Interviewer: The target is a DUF177 domain-containing protein from an Elusimicrobiota bacterium.

Target sequence: MNALQFDLSGLREKGSLTFARQIEPQSLQPLLAGSAVFKGPLSLRLEILPQPGGVTFHGEVSGQWEIACARCLGPARLPFEAGVEGDVPGAGESLDASEEVRQALHLVLPLNARCKPDCKGLCPQCGCNRNEGKCVCQPSEFSARR

Starting minibinder: NRPLSAEEMKELFRRGELLELKRGIAESFSEEARREYARAIEEIEKPRAKRFLRRLLKYIERESQ

Predicted structure:
């Protein structure tokens, strides 16, 4: 993946390299599992430092994603910021940070996203989105679940 | 139904199933399970795997607060 590969030329002479990139969402979408879809441009900042036997790096990837709400299945568009860190042995000419970015994204990916804090969810009888106020089913003792 | 074992944790990570791994740990999370996972993580030889699993466990612990 070119978006997550970094040229290490000059690292030892400079002591560190810093990269800042805007990344198109389709470039990173294959890294993400589940229902989340990146929305809009992504930002990556990465600082790379030499270490004995290789390199170490840290930074962040940020942007927005859209995830199915855990309660109503409607879209939840949420910002994210994922801290990226890692170390790679060997003194290659380039760094591929794809696995570490994939890991960082999954660390912050919410398991139970909500479109809003007070989402009412789906009606258990008819499946309608109760946030929209169109359900005609009679309330049941189980409708609140709280 | 059954808590995710430390062996299953390592297998999911080895297969690259990061979402299922995160979900499985979160659904099984207890103080006893946390200690078992931590113990197993510290036995891992590959430093990059150990680093990630430590971060994952810490992240899930914070969310279970």
């Amino acid at each position: 993946m070119n978006a997550l590969q970094f040229d290490l030329s000059g690292l030892r002479e400079k002591g560190s390299l810093t990269f800042a990139r805007q990344i198109e969402p389709q470039s990173l979408q294959p890294l993400l599992a589940g229902s989340a879809v990146f929305k809009g441009p992504l930002s990556l900042r990465l600082e790379i430092l030499p270490q004995p036997g290789g390199v170490t790096f840290h930074g962040e990837v940020s942007g927005q994603w859209e995830i199915a709400c855990a309660r109503c299945l409607g879209p939840a568009r949420l910002p994210f910021e994922a801290g990226v860190e890692g170390d790679v042995p060997g003194a290659g000419e380039s760094l591929d940070a794809s696995e570490e970015v994939r890991q960082a994204l999954h660390l912050v990916l919410p398991l139970n996203a909500r479109c809003k804090p007070d989402c009412k969810g789906l009606c258990p009888q008819c499946g309608c989105n109760r946030n929209e106020g169109k359900c005609v089913c009679q309330p049941s003792e189980f409708s609140a679940r709280r | 139904n059954r808590p995710l074992s430390a062996e299953e944790m390592k297998e999911l990570f080895r297969r690259g199933e990061l979402l299922e791994l995160k979900r499985g740990i979160a659904e099984s999370f207890s103080e006893e399970a946390r200690r078992e996972y931590a113990r197993a993580i510290e036995e891992i030889e590959k430093p990059r795997a150990k680093r990630f699993l430590r971060r994952l466990l810490k992240y899930i612990e914070r969310e279970s607060q």

Designer: All structures and outcomes here are computational predictions, and real binding may differ.

Interviewer: What happens with L19M and R23Q?

Designer: Predicted affinity decreases. In the parent sequence, binder Leu19 rests against target Ala33, while binder Arg23 only grazes target Leu111. The mutant cannot be placed reliably on the target, so its contacts are unknown and neither edit can be singled out.

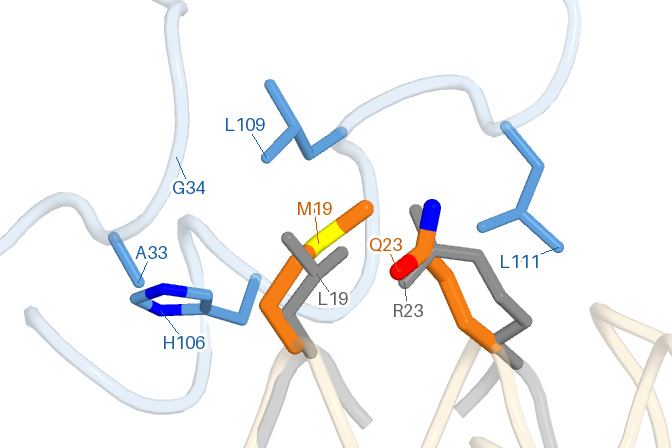
L19M and R23Q near target Ala33 and Leu111, with old side chains gray, new ones orange and target residues blue. Throughout, dashed lines are the polar contacts of just the one model drawn; the text goes by what most predictions agree on, which may be fewer bonds.

Interviewer: What about R51E with R55Y?

Designer: That pair is expected to hurt badly. Binder Arg51 forms a salt bridge with target Asp87. Binder Arg55 forms one with target Glu85, hydrogen-bonds to the Gly83 backbone and lies against Leu107. No dependable binding mode emerges, plausibly because the edits remove positive charges and bring a negative one to an acidic strand.

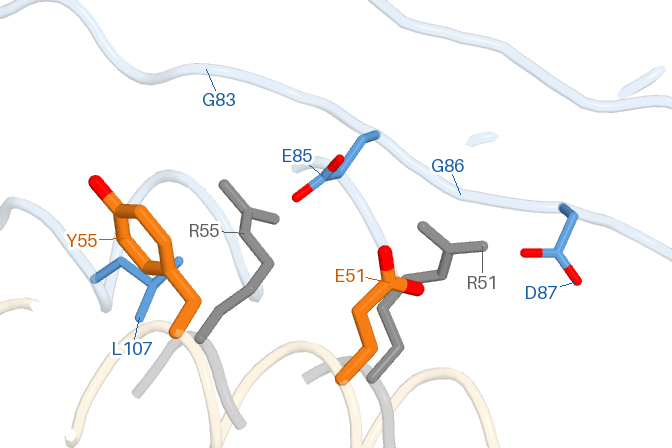
R51E and R55Y overlaid on the parent's pose, with target Gly83, Glu85 and Asp87.

Interviewer: And K22I?

Designer: It is predicted to be damaging. Binder Lys22 hydrogen-bonds to the backbone of target His106, Leu107 and Leu109, and contacts Leu111. Isoleucine has no side-chain donor and only leans on His106. Binder Tyr59 gains a hydrogen bond to the target's Leu109 backbone, and both it and binder Glu63 reach target Leu111, but that apparently does not compensate.

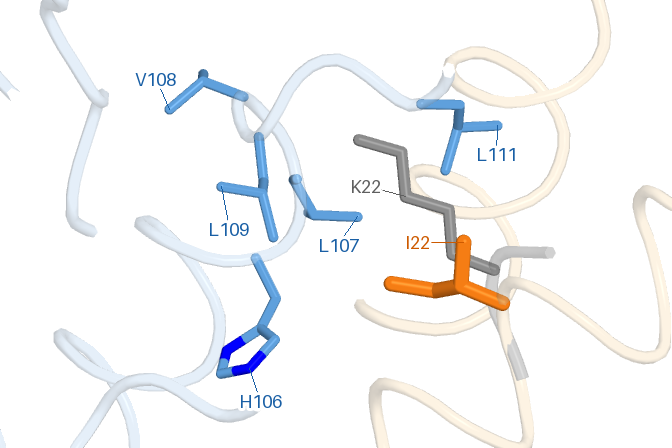
K22I beside target His106, Leu107, Leu109 and Leu111.

Interviewer: How does R55N fare?

Designer: Predicted affinity falls. The short, neutral asparagine scarcely reaches target Glu85 and Leu107, losing the arginine's salt bridge and its hydrogen bond to target Gly83. Binder Phe13 and Leu19 pick up target Gln103 and Leu109, respectively, yet the result suggests that length and charge at position 55 matter more.

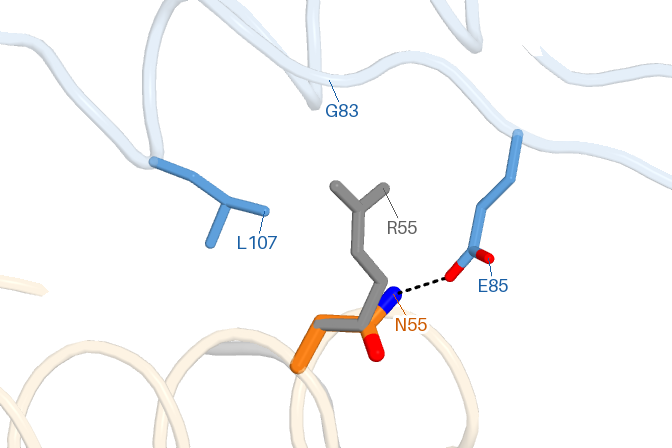
R55N with target Gly83, Glu85 and Leu107.

Interviewer: Suppose we combine R23E and R48Y.

Designer: A large drop in affinity is predicted. Binder Arg48 pairs with target Glu100, a salt bridge tyrosine cannot make, whereas binder Arg23 has just its faint contact with target Leu111. Losing the bridge is a reasonable suspect, but the mutant's placement is uncertain and the edits come together.

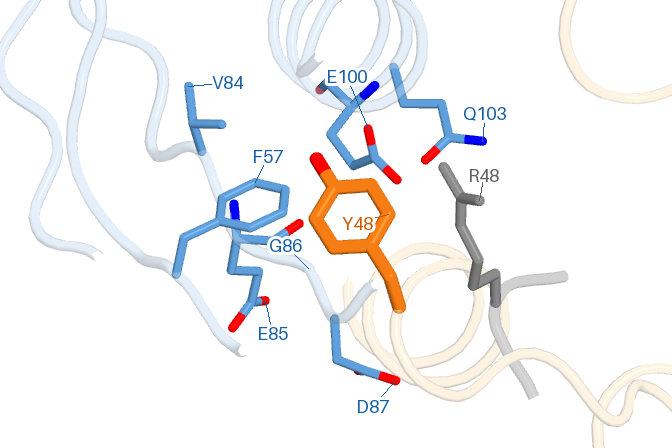
R48Y overlaid on the parent's pose, with target Asp87, Glu100 and Gln103.

Interviewer: What does K22R do?

Designer: It is expected to hurt severely, despite keeping the charge, and the complex is no longer modelled with confidence. Lysine's compact amino group may suit the target backbone around His106, Leu107 and Leu109 better than arginine's broad, flat guanidinium group does.

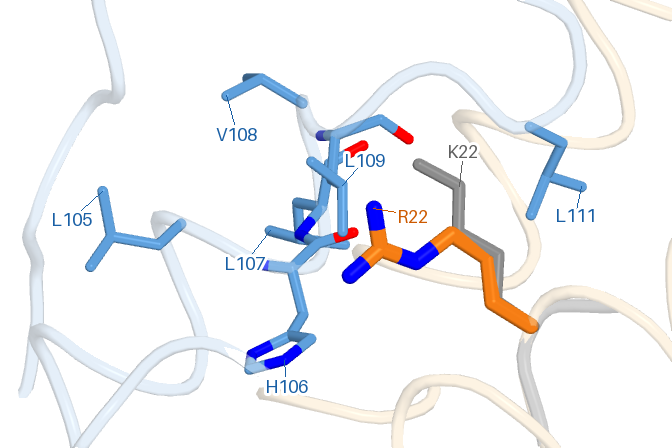
K22R overlaid on the parent's pose, with target His106, Leu107 and Leu109.

Interviewer: How about R48H together with Y59F?

Designer: Predicted affinity goes down. Histidine at binder position 48 gives up the salt bridge to target Glu100 and merely brushes Gln103. At binder position 59, the tyrosine lies against target Leu107, while phenylalanine shifts to Val108. Either change could contribute.

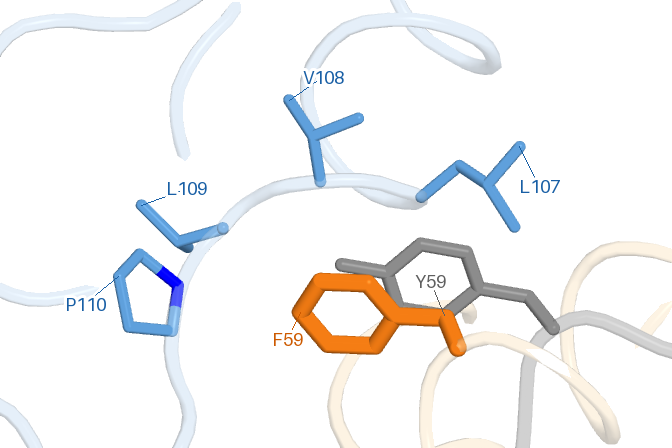
Y59F with target Leu107 and Val108.

Interviewer: What comes of R51L and R55L?

Designer: They are predicted to be very damaging, leaving no trustworthy pose. Leucine suits a helix, but it cannot replace the binder arginines' salt bridges with target Asp87 and Glu85, or the hydrogen bond to Gly83. This strand seems to need more than hydrophobic contact.

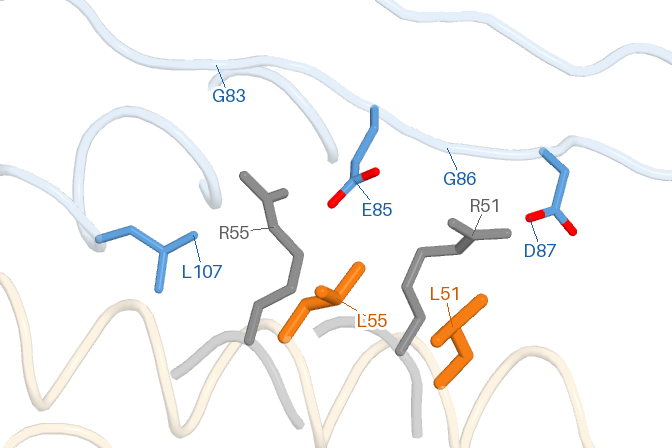
R51L and R55L overlaid on the parent's pose, with target Gly83, Glu85 and Asp87.

Interviewer: And R23Y with F52M?

Designer: Predicted affinity decreases sharply. Binder Phe52 sits against Gln103 and Leu107 on the target's helix, and flexible methionine may cover that surface less well than a ring. However, the mutant has no reliable placement, and the tyrosine replacing binder Arg23 near target Leu111 could also be responsible.

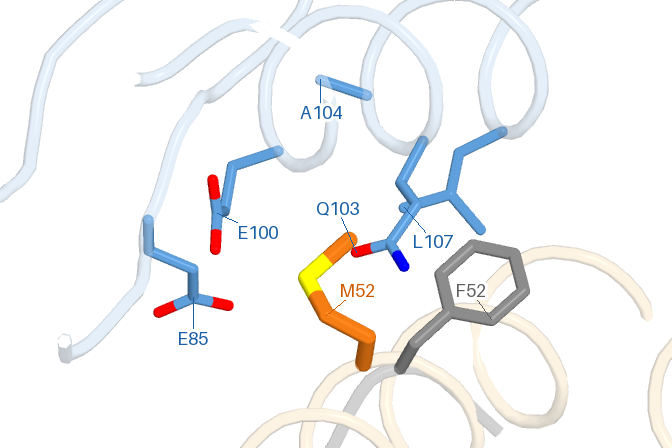
F52M overlaid on the parent's pose, with target Gln103 and Leu107.

Interviewer: What if K22R is paired with F52H?

Designer: The combination is expected to hurt greatly, and its contacts cannot be read with confidence. Histidine puts a more polar ring where binder Phe52 meets target Leu107. Since K22R alone already does heavy damage, we learn little about the histidine.

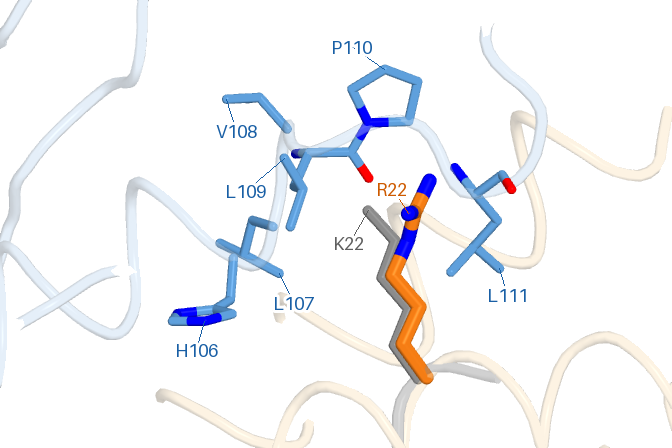
K22R overlaid on the parent's pose, with target His106, Leu107, Leu109 and Leu111.

Interviewer: What is the effect of R48F?

Designer: A steep loss of affinity is predicted, with no settled binding mode. This edit stands alone, so binder position 48 itself matters. Phenylalanine offers target Glu100 no charged partner, and a lost salt bridge would also fit the tyrosine and histidine mutants.

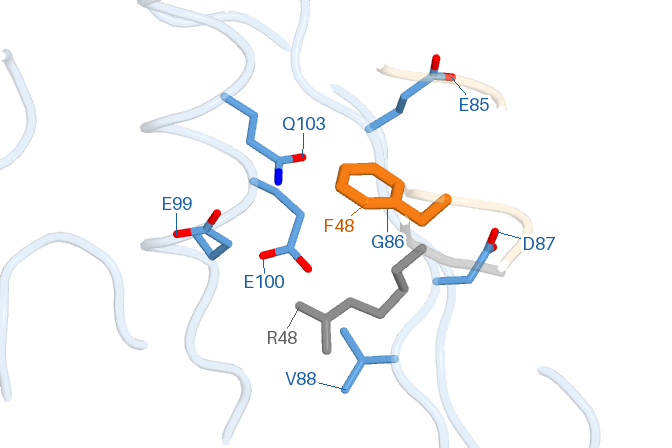
R48F with target Glu99, Glu100 and Gln103.

Interviewer: And F52R?

Designer: That is predicted to be highly damaging. The binder trades the ring lying against target Gln103 and Leu107 for a flexible, charged chain, and its placement becomes uncertain. Even with acidic target residues nearby, this spot seems to prefer a nonpolar ring.

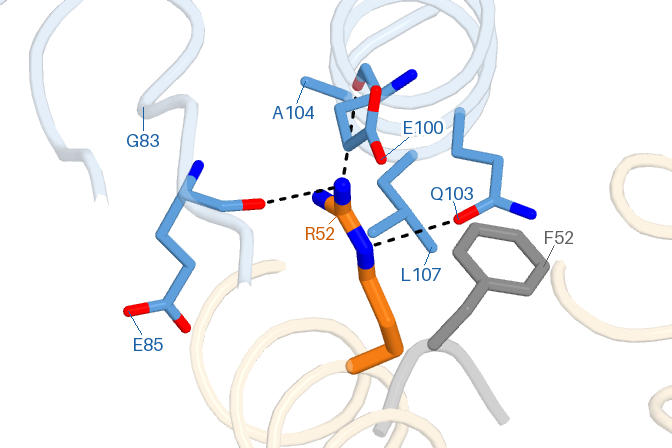
F52R with target Glu85, Gln103 and Leu107.

Interviewer: How do G24L and Y59R fare together?

Designer: Predicted affinity increases greatly, and this mutant becomes the parent sequence. Where binder Tyr59 simply rests on target Leu107, arginine lies along both Leu107 and Val108 and hydrogen-bonds to the Leu107 backbone. Binder Phe13 also gains target Gln103, and binder Leu19 gains target Leu109.

Neither residue at binder position 24 contacts the target consistently, though leucine may steady its helix better than glycine. The new hydrogen bond is an appealing explanation, but the credit belongs to the pair.

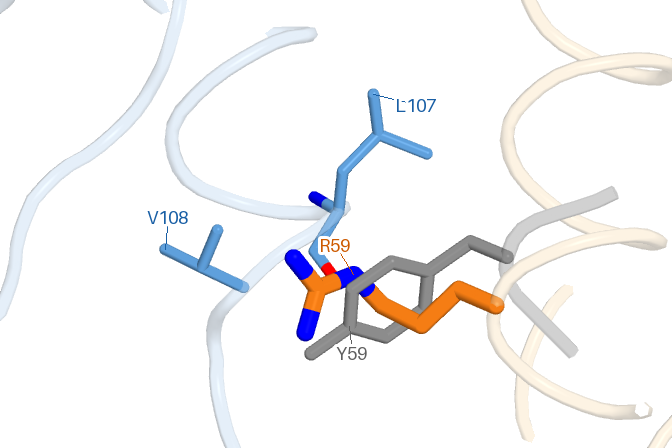
Y59R with target Leu107 and Val108.

Interviewer: From that parent sequence, what do R23K and L56E do?

Designer: They are expected to hurt a great deal, and no convincing pose results. R23K conserves the charge at the binder's marginal contact with target Leu111. L56E puts a carboxylate where binder Leu56 meets target Leu107. Burying that charge is the likelier problem, although it is not tested separately.

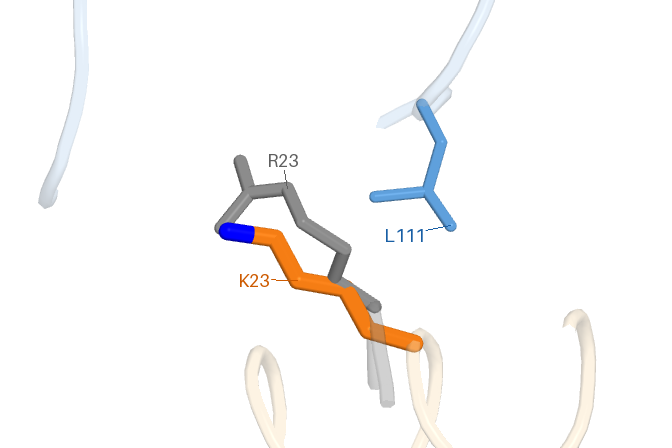
R23K beside target Leu111.

Interviewer: What about L18P?

Designer: Predicted affinity declines. Binder Leu18 nestles against target Arg102, Gln103 and His106. Proline keeps Arg102 and His106 but loses Gln103, probably because its ring reaches less far, and it may also constrain the helix. A new contact between binder Arg48 and target Glu99 does not appear to offset this.

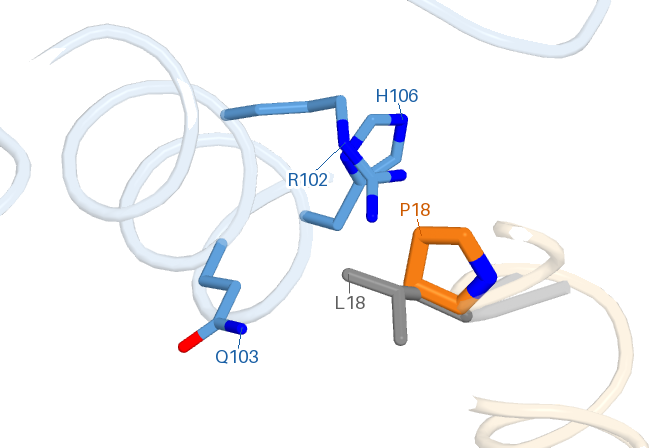
L18P with target Arg102, Gln103 and His106.

Interviewer: And A26V?

Designer: It is predicted to be advantageous, so it joins G24L and Y59R in the parent sequence. Binder Ala26 hardly reaches target Leu111, whereas valine's extra methyl groups settle against it, likely improving the hydrophobic fit. Binder Arg48 also gains contact with target Glu99.

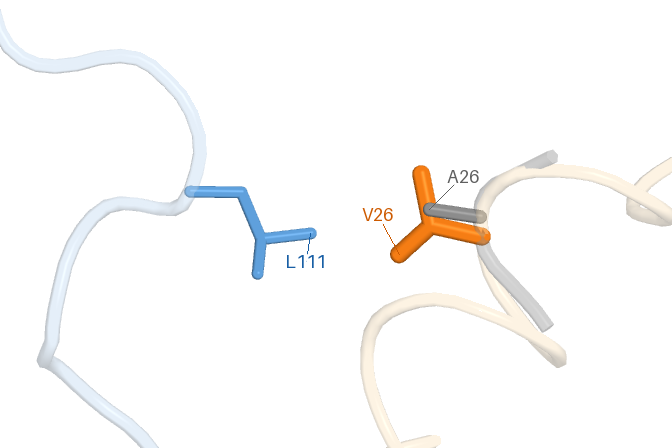
A26V beside target Leu111.

Interviewer: What happens with K22R and R51P?

Designer: Predicted affinity drops steeply, and the binding mode is unresolved. In this parent sequence, binder Arg51 lies along target Glu85 and Gly86 and forms salt bridges with Glu85 and Asp87. Proline cannot form those bridges and may bend the helix, but K22R could explain the loss by itself.

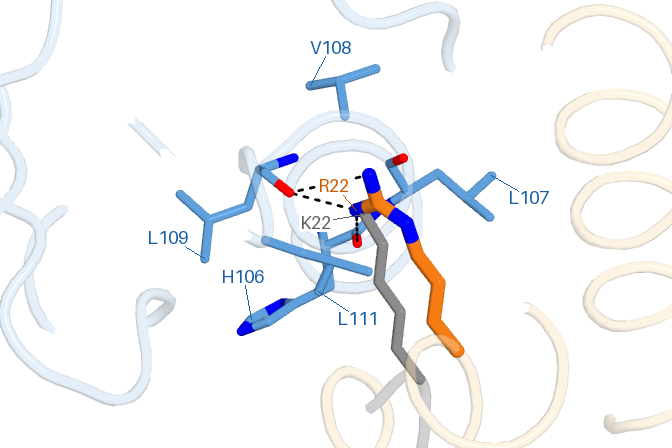
K22R with target His106, Leu107, Leu109 and Leu111.

Interviewer: How about L19R with K22R?

Designer: These are predicted to be strongly damaging. Binder Leu19 contacts target Ala33, His106 and Leu109, while arginine leaves that patch to touch and hydrogen-bond with target Ser35. Binder Arg22 retains the lysine's backbone hydrogen bonds and its contact with target Leu111, so the contacts do not explain why K22R fares poorly. Losing leucine's hydrophobic contacts may add to the cost.

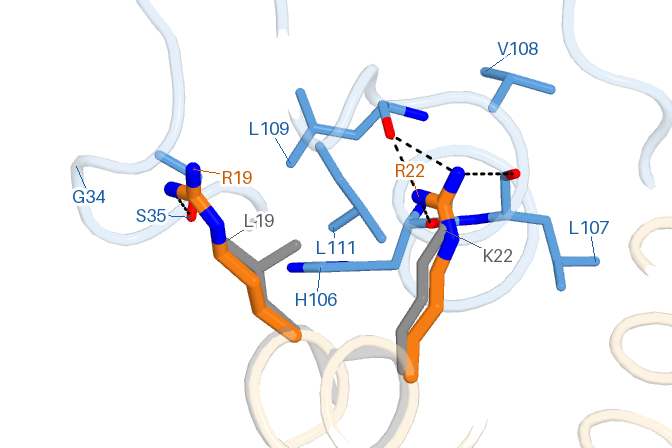
L19R and K22R with target Ser35, His106, Leu109 and Leu111.

Interviewer: And L18D with R51S?

Designer: They are expected to hurt considerably, with no credible placement. Aspartate is short and charged where binder Leu18 covers target Arg102, Gln103 and His106, and serine cannot make binder Arg51's salt bridges with target Glu85 and Asp87. Their separate costs are unknown.

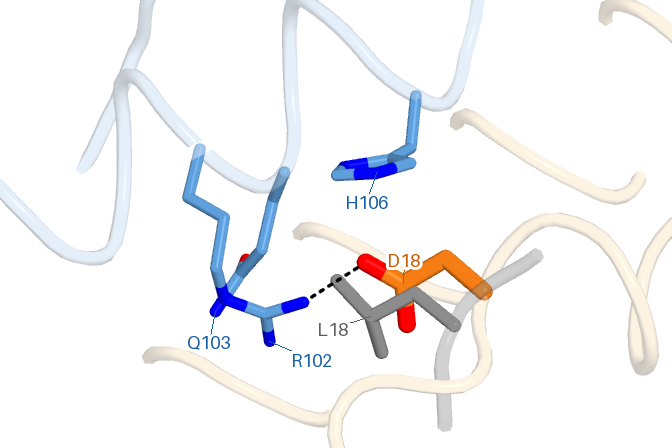
L18D with target Arg102, Gln103 and His106.

Interviewer: Which design comes out best overall?

Designer: The one carrying G24L, A26V and Y59R. Its predicted affinity is far above the starting design's, and its interface is modelled with confidence.

Final sequence: NRPLSAEEMKELFRRGELLELKRLIVESFSEEARREYARAIEEIEKPRAKRFLRRLLKRIERESQ

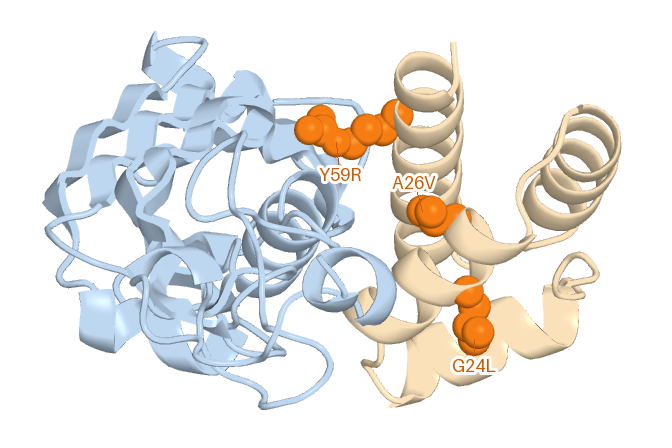
The final complex, with the target pale blue, the binder pale orange and side chains that differ from the start as orange spheres.

Interviewer: What does this target want from a binder?

Designer: The predictions favor nonpolar contact along the target's helix and adjoining loops, with positive side chains placed precisely around it. Binder Phe52 and Leu56 cover target Leu107, binder Leu18 fits against target Arg102, Gln103 and His106, and binder Leu19 meets target Ala33, His106 and Leu109. Binder Phe13 adds contact with target Gln103, and at position 26 valine suits target Leu111 better than alanine.

They also favor arginines at binder positions 48, 51 and 55, facing target Glu100, Asp87 and Glu85. The target's exposed backbone from His106 to Leu109 takes hydrogen bonds from the binder's lysine at 22 and arginine at 59, the latter favored in company with Leu24.

Avoid exchanging binder Lys22 for isoleucine or even arginine, removing the charges that face the acidic residues, or putting proline at 18. Charges at binder positions 18, 19, 52 and 56 also look unfavorable, although only position 52 has a single-edit mutant to support that.